# Reshaping a nanobody's interface with an EthD domain protein

Our target is a bacterial EthD domain-containing protein.

Target sequence: MITMFVTYAGNAETPFNREHWIKVHMPLVRQCWGPYGLERVDGFFPGDDGVGLIAVAACVFRDKHAMDAALASPETAQVMADVDLVTAVKPQRSLALPL

Starting nanobody, numbered sequentially along its chain: EVQLVESGGGVVQPGGSLRLSCAASGFTSSNYIDYWYRQAAGIERELIAYILTSGRTYYVDSVKGRFTISRDNSENTMYLQMNSLRAEDTGLYYCARLEVGSGYSWGSGKSKLHWGQGTLVTVSS

Co-folded model of the target and the binder:
Amino acid sequence: MITMFVTYAGNAETPFNREHWIKVHMPLVRQCWGPYGLERVDGFFPGDDGVGLIAVAACVFRDKHAMDAALASPETAQVMADVDLVTAVKPQRSLALPL
Amino acid sequence: EVQLVESGGGVVQPGGSLRLSCAASGFTSSNYIDYWYRQAAGIERELIAYILTSGRTYYVDSVKGRFTISRDNSENTMYLQMNSLRAEDTGLYYCARLEVGSGYSWGSGKSKLHWGQGTLVTVSS
């Protein structure tokens, strides 16, 4: 399995629609990428205000080929469009290899 | 220029059914997500269902098995079939559309929901 982190930089004053992200965006991500081998999505909000992040998603894919297929899919445009309803912050993607 | 118009709301007894319609006009994109939201008195508008460009659907747990979202692309109309209605389903029902652009980068800041004006559903005995 391979993990993609999606991180949103900011602070406590940066607008971020948490309700939409939890209740709408996360299920939408699962619907869009599940057919391409997304196994799990976990979302995190900061435990304190000192780290410069306002949200992190961990997207776990079956393997790298599954992740590449998902990101190249036409469904990815829907995921990216829905992010605009959550935040104006451009998320950063990071690939994480398993230990 | 873009417009969404809901219809089909009304008063119905518990256990009854209603079919809501959402007619879309003025949209130029063929790639969009369509949503149904509802708002009960005194609370915030909540998502109840959506339908992706592919036709895949999602429902929140409180309506799953009772409500069905569908779309007729030839009529540019989305529907919400509501069965086994309960008093807690009473509220103002809104359709919404998010147009999806091609070649999108992460978090462009340019997408927004277009909303209808709502149609009232009252479930009372």

Every structure and every effect on binding here comes from computation, not from experiment.

## CDR2 and CDR3 against the target's helices

Our first trial makes two swaps, R56K in CDR2 and S111H in CDR3. R56 hydrogen-bonds to the backbone of target Q31 and forms a salt bridge with target E75. S111 rests against target A81 and D84, bonding to D84 through both backbone and side chain.

In this variant, predicted recognition of the target is intact, and the starting design remains our best so far, the incumbent. H111 keeps serine's contacts, while K56 only grazes target Q31 and P35, and binder L52 leaves target Q78. The salt bridge may be dispensable.

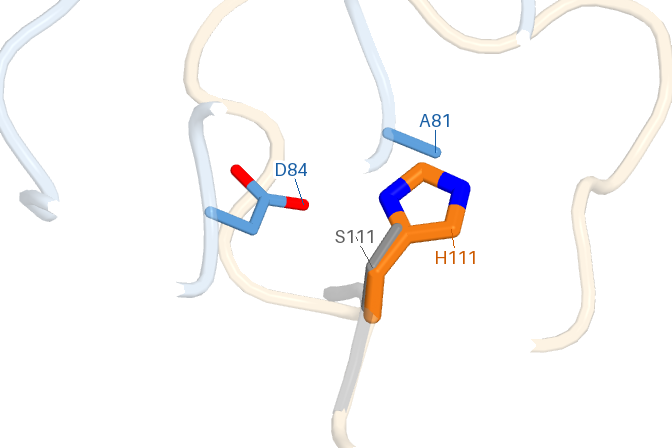
S111H beside target A81 and D84, with the old side chain gray, the new one orange and target residues blue. Only one of the repeated predictions is pictured each time, with dashes for its possible hydrogen bonds; the text goes by what most predictions agree on, which may be fewer bonds.

Next comes L113D, at a CDR3 leucine that leans on target L85. The variant shows far poorer predicted binding, and the model cannot place it reliably. A charged carboxylate is probably a poor partner for that hydrophobic side chain.

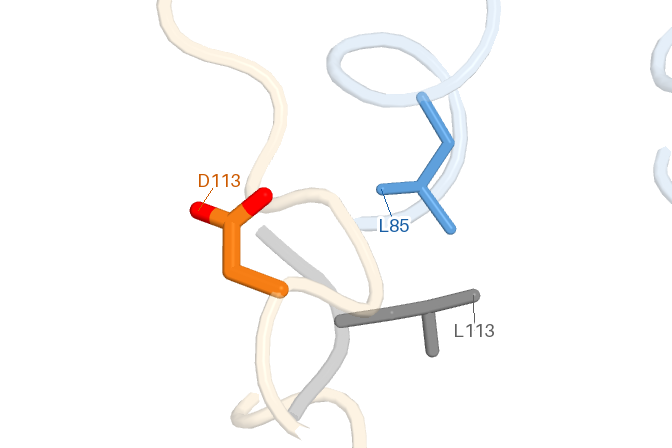
L113D near target L85, with the variant laid onto the earlier design's pose.

Now we pair Y32N in CDR1 with L52Y in CDR2. Y32 merely brushes target Q78, whereas L52 nestles among target L28, C32 and Q78. Given these swaps, the variant is expected to fall far short of the incumbent. No dependable pose emerges. Tyrosine may be too bulky for leucine's niche, though we cannot separate the two changes.

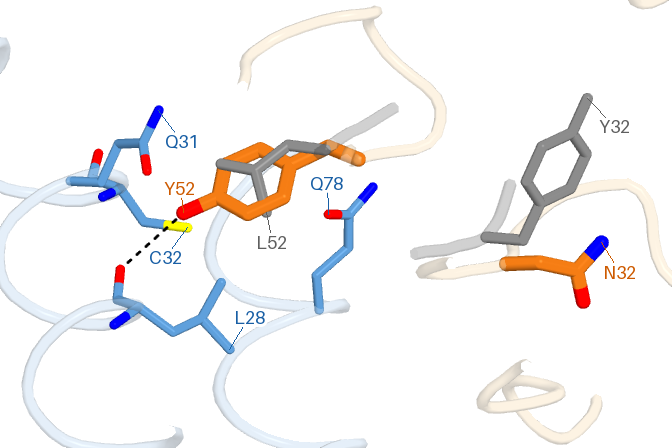
L52Y and Y32N with target L28, Q31, C32 and Q78.

S111Y returns us to the serine that touches target A81 and bonds to target D84. According to the prediction, it makes the binder no better or worse at holding the target. Y111 keeps the packing and the backbone bond but lacks the side-chain bond, suggesting that serine's hydroxyl is replaceable.

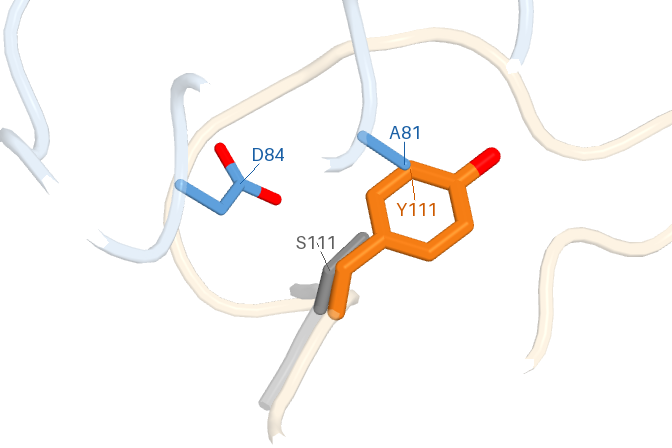
S111Y beside target A81 and D84.

R56H replaces the arginine that reaches target Q31 and E75. Modeling suggests that the binder retains its affinity. Histidine only skims Q31, so a single swap now supports our suspicion that arginine's bonds add little overall, perhaps because water competes for them.

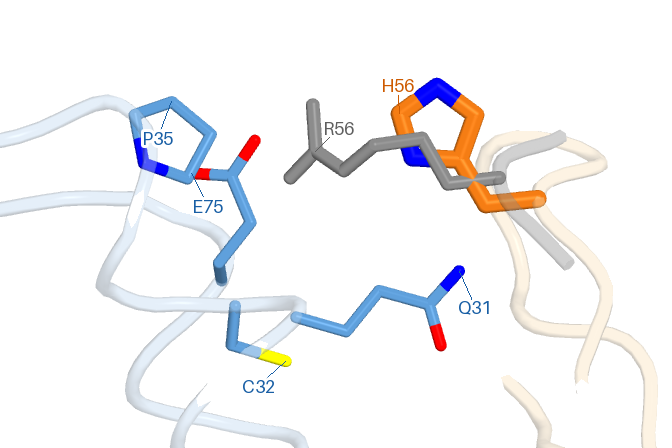
R56H with target Q31, C32, P35 and E75.

With L98R we change a CDR3 leucine seated against A81, D82 and L85 on a target helix. This binder is predicted to underperform the incumbent by a wide margin, and its placement is uncertain. Arginine might seem a natural partner for D82, but the site probably needs compact nonpolar packing more than an opposite charge.

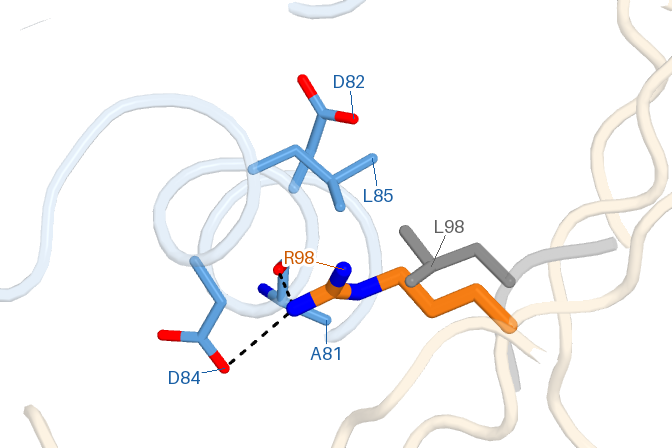
L98R with target A81, D82, D84 and L85.

L98D and S108D put two acids into CDR3. L98 has the helix contacts we just saw, and S108 bonds to target D84 through backbone and side chain. In this variant, predicted recognition is far poorer, with no trustworthy pose. Lost packing, or repulsion from target D82 and D84, could be responsible.

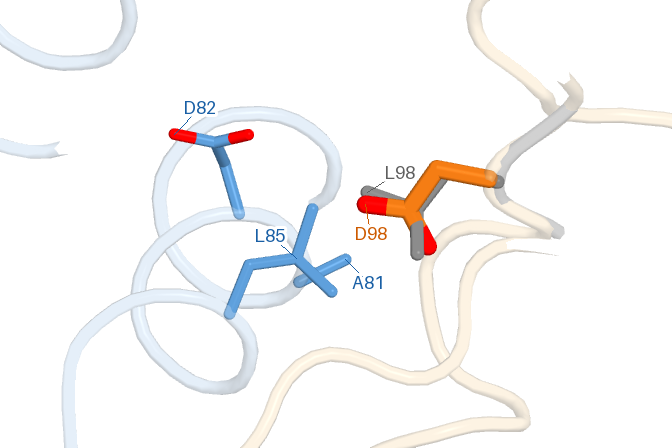
L98D near target A81, D82 and L85, with the variant laid onto the earlier design's pose.

The next trial combines R56N with S105G. R56 again starts out bonded to target Q31 and E75, while S105, in CDR3, lightly touches target M80. The variant shows better predicted binding and becomes the incumbent, so both swaps carry forward.

N56 has no lasting target contact, G105 just grazes target M80 and D84, and binder T53 gains packing against target Q78. These contacts hardly explain the gain. Glycine may let the loop settle more comfortably, but neither swap is tested alone.

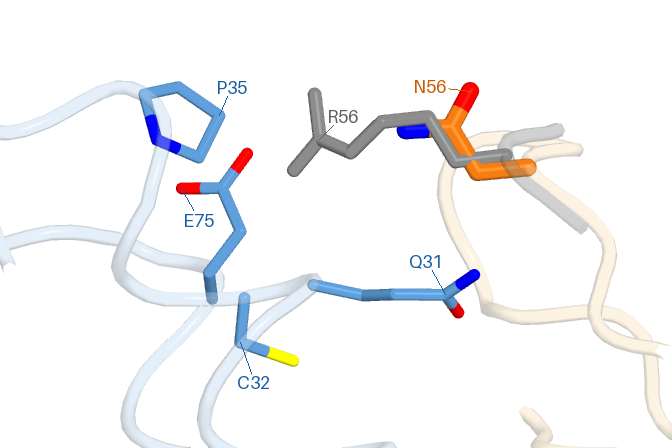
R56N with target Q31, C32, P35 and E75.

## Along the target from A77 to R93

From this incumbent we try G107M and L113I, both in CDR3. The backbone of G107 bonds to target D84, and L113 lies against target L85. Given the pair, the variant is expected to equal the incumbent, so we keep neither.

I113 still meets L85, consistent with a need for hydrophobic character there, while M107 finds no steady partner. Elsewhere, binder Y35, Y50 and V100 gain packing as T53 and S108 lose some contacts, changes that may cancel.

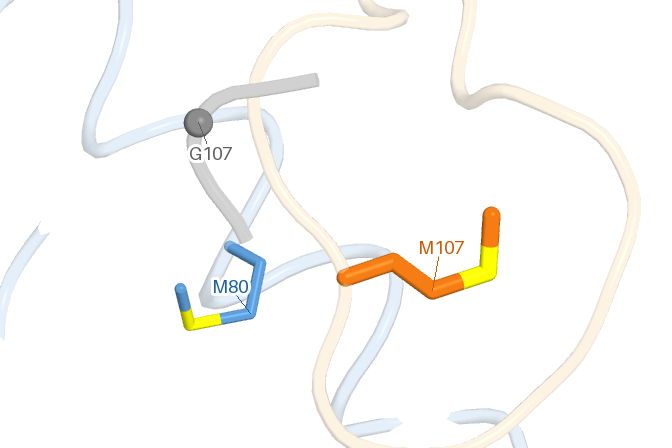
G107M near target M80, with the old binder laid onto the new pose.

Consider T53V in CDR2 with V100N in CDR3. T53 both presses against and hydrogen-bonds to target Q78, and V100 covers target A77 and Q78. According to the prediction, these swaps make the binder far worse at holding the target. We have no reliable structure, but valine lacks threonine's hydroxyl and asparagine makes a nonpolar contact polar. Either could hurt.

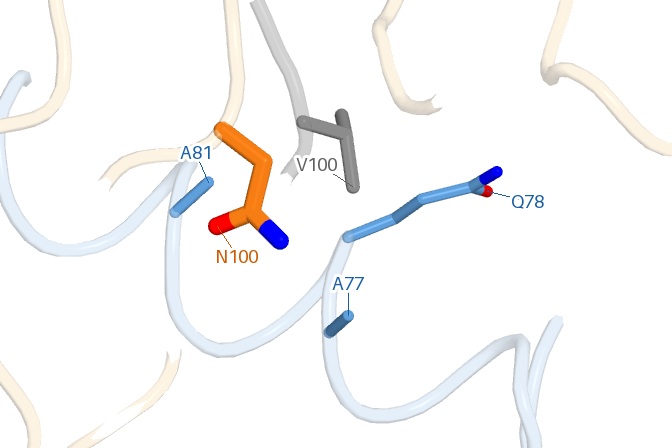
V100N with target A77, Q78 and A81.

K110R exchanges one positive side chain for another, at a CDR3 position whose backbone bonds to target D84. Modeling suggests that the binder retains its affinity. R110 makes only glancing contact with D84, and perhaps neighboring loop residues suffice to hold that aspartate.

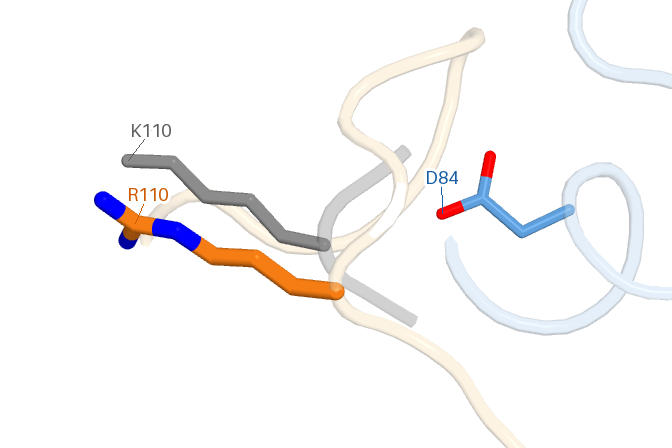
K110R beside target D84.

Now take two CDR3 neighbors, W106T and G107Y. W106 spreads across target M80, P91 and R93, and G107 has its backbone bond to target D84. The binder with both swaps is predicted to match the incumbent.

T106 scarcely reaches M80, but Y107 lies against target M80, V83, V89, K90 and P91 and bonds to the backbones of target T87 and A88. Binder Y104 also picks up target P74. One aromatic ring seems to stand in for the other.

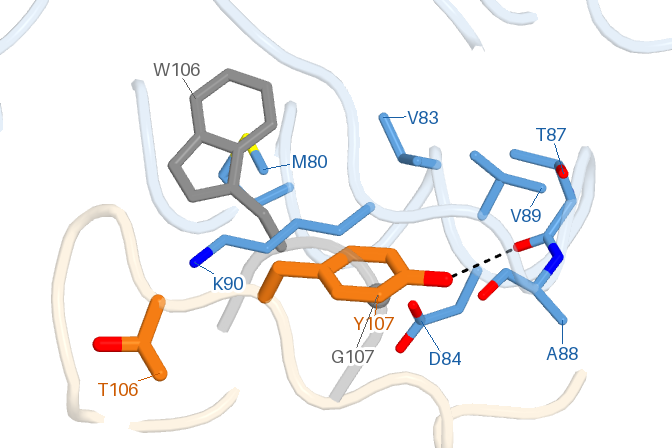
G107Y and W106T near target M80, V83, T87, A88, V89 and K90, with the old binder laid onto the new pose.

W106M changes only the tryptophan that covers target M80, P91 and R93. In this variant, predicted recognition is intact. Yet M106 hardly meets M80, and binder G107 loses its bond to target D84. The contacts do not explain this tolerance, which warns us that the previous trial may not have needed a replacement ring.

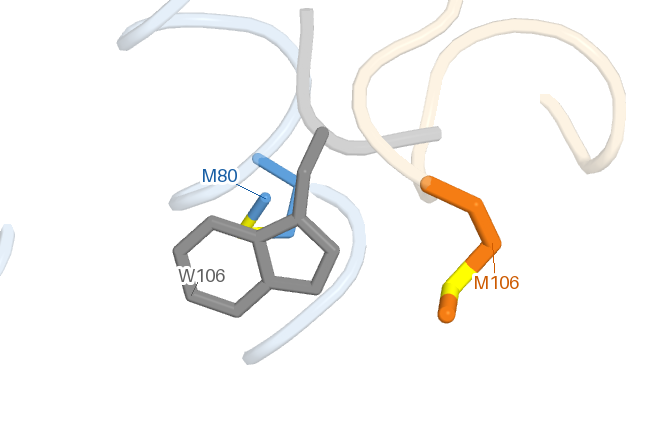
W106M near target M80, with the old binder laid onto the new pose.

## The patches around target L28 and D84

We turn to Y50V in CDR2 with G109D in CDR3. Y50 rests on target L28 and bonds to its backbone, while the backbone of G109 bonds to target D84. The variant shows far poorer predicted binding and cannot be positioned with confidence. Valine lacks tyrosine's reach and hydroxyl, and aspartate could repel D84 or strain the loop, so either swap might be responsible.

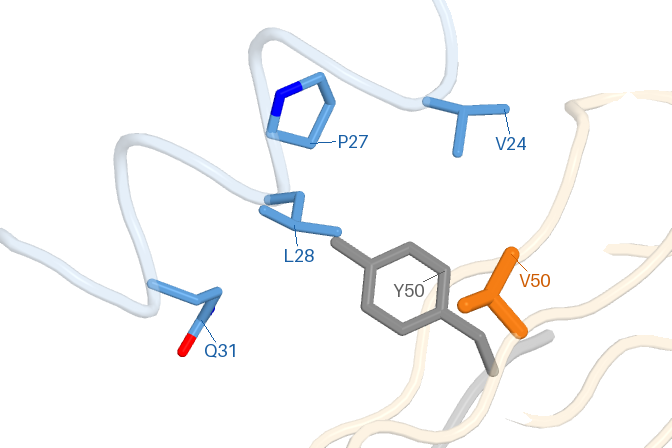
Y50V with target V24, P27, L28 and Q31.

L98F puts an aromatic ring where leucine meets target A81, D82 and L85. Given this swap, the variant is expected to fall far short of the incumbent, and no convincing pose results. Arginine and phenylalanine each fare badly alone, as does aspartate in a pair. Leucine's size and shape probably matter along with its hydrophobicity.

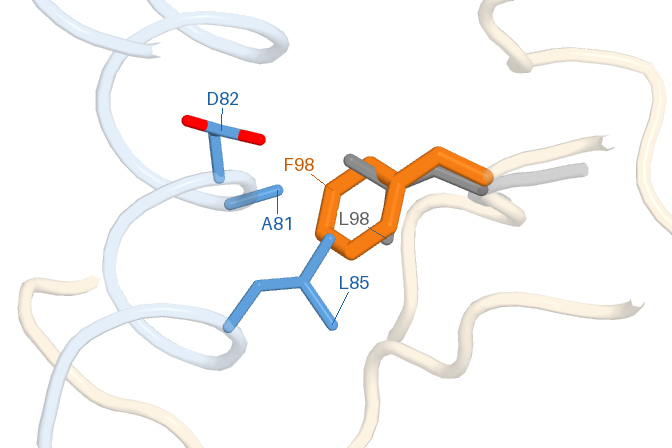
L98F with target A81, D82 and L85.

Next, V100Q accompanies G107M. V100 sits against target A77 and Q78, and G107 bonds through its backbone to target D84. According to the prediction, the pair makes the binder far worse at holding the target, leaving its pose unresolved. G107M is tolerated alongside L113I, so suspicion falls on glutamine. Both variants with an amide at position 100 do badly, although neither isolates it.

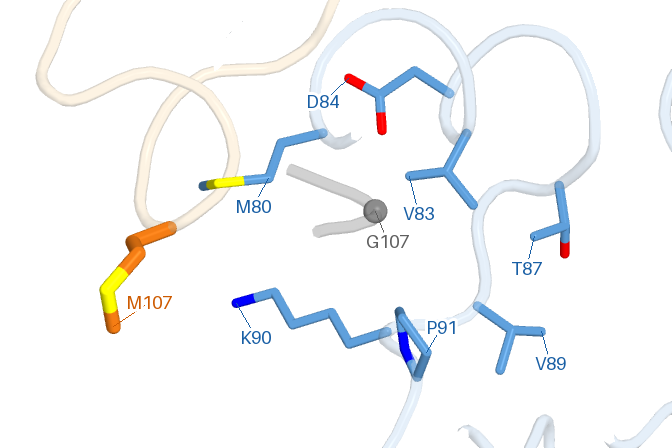
G107M near target M80, V83, D84 and P91, with the variant laid onto the earlier design's pose.

Y58F and W106F turn two aromatics into phenylalanine. Y58, in CDR2, lies on target P27, and W106 spans target M80, P91 and R93. Modeling suggests that the binder retains its affinity. F58 still covers P27, so the hydroxyl looks unnecessary. F106 keeps only M80, fitting the tolerance we have seen at that position.

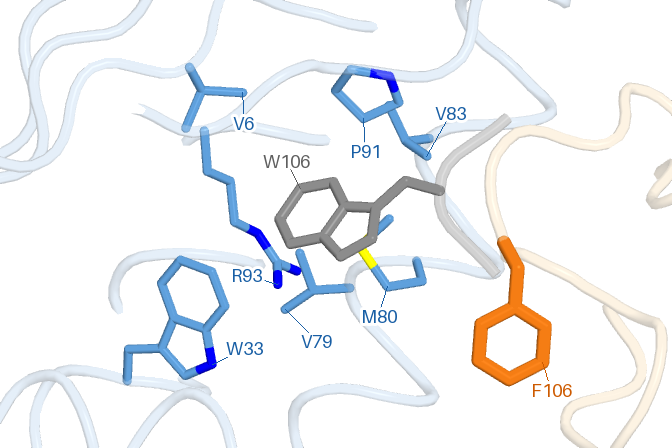
W106F with target V6, M80, V83, P91 and R93.

K112E reverses the charge of a CDR3 lysine that only brushes target L85. This binder is predicted to underperform the incumbent. E112 holds no steady contact, binder G107 and S108 each lose a bond to target D84, and binder T53 loses packing, although Y50 and V100 gain some. Negative charge near an acidic stretch of the target may unsettle the loop.

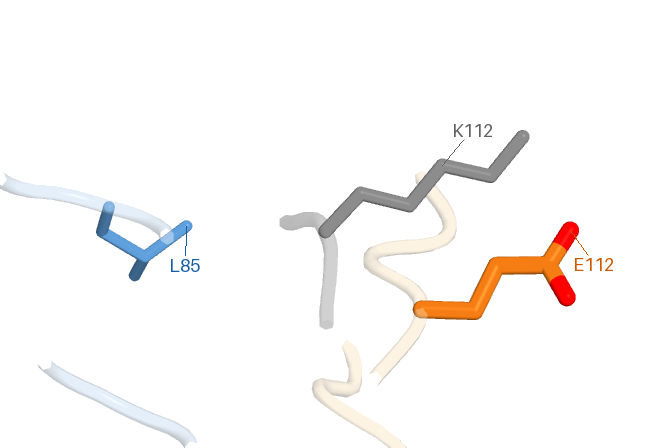
K112E beside target L85.

S111L replaces the serine that touches target A81 and bonds to target D84 through backbone and hydroxyl. In this variant, predicted recognition is far better, and it becomes the incumbent.

L111 gives up the side-chain bond but keeps the backbone bond and the packing against A81 and D84. Binder W106 now also reaches target V6 and bonds to the backbone of target P91. Since the histidine and tyrosine variants bring no gain, bulk alone seems insufficient. Leucine's branched, nonpolar shape may fit the helix better and help seat the whole loop.

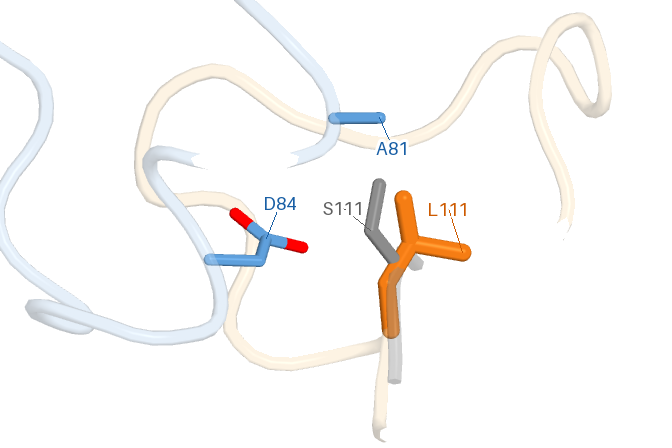
S111L beside target A81 and D84.

## The interface as a whole

Our best design carries R56N, S105G and S111L. It is predicted to bind far better than the starting nanobody, with moderate confidence in the modeled interface.

Final sequence: EVQLVESGGGVVQPGGSLRLSCAASGFTSSNYIDYWYRQAAGIERELIAYILTSGNTYYVDSVKGRFTISRDNSENTMYLQMNSLRAEDTGLYYCARLEVGSGYGWGSGKLKLHWGQGTLVTVSS

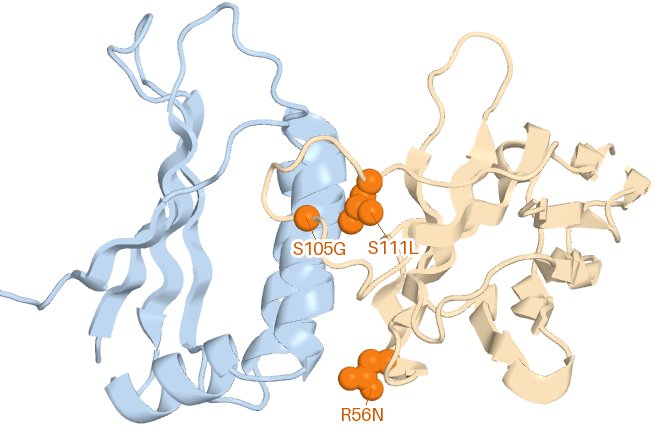
The final complex, with the target pale blue, the binder pale orange and side chains that differ from the start as orange spheres.

So what does this target want? The predictions favor aliphatic side chains along its helix from A77 to L85: leucine at binder positions 98 and 111, leucine or isoleucine at 113, and probably valine at 100. Target D84 is held largely by the binder's backbone from W106 to L111, so loop shape appears important. Position 106 makes broad contacts, yet accepts smaller residues in the variants tried, all of which still have S111.

Across target P27, L28 and Q78, the predictions favor keeping binder Y50, L52 and T53, though that evidence comes from paired swaps, and either tyrosine or phenylalanine serves at 58. Position 56 needs no salt bridge, and asparagine there is favored together with glycine at 105.

The predictions advise against charge or a bulky ring at 98, polar replacements for the aliphatic contacts, and new acidic residues in the part of CDR3 that faces target D82 and D84.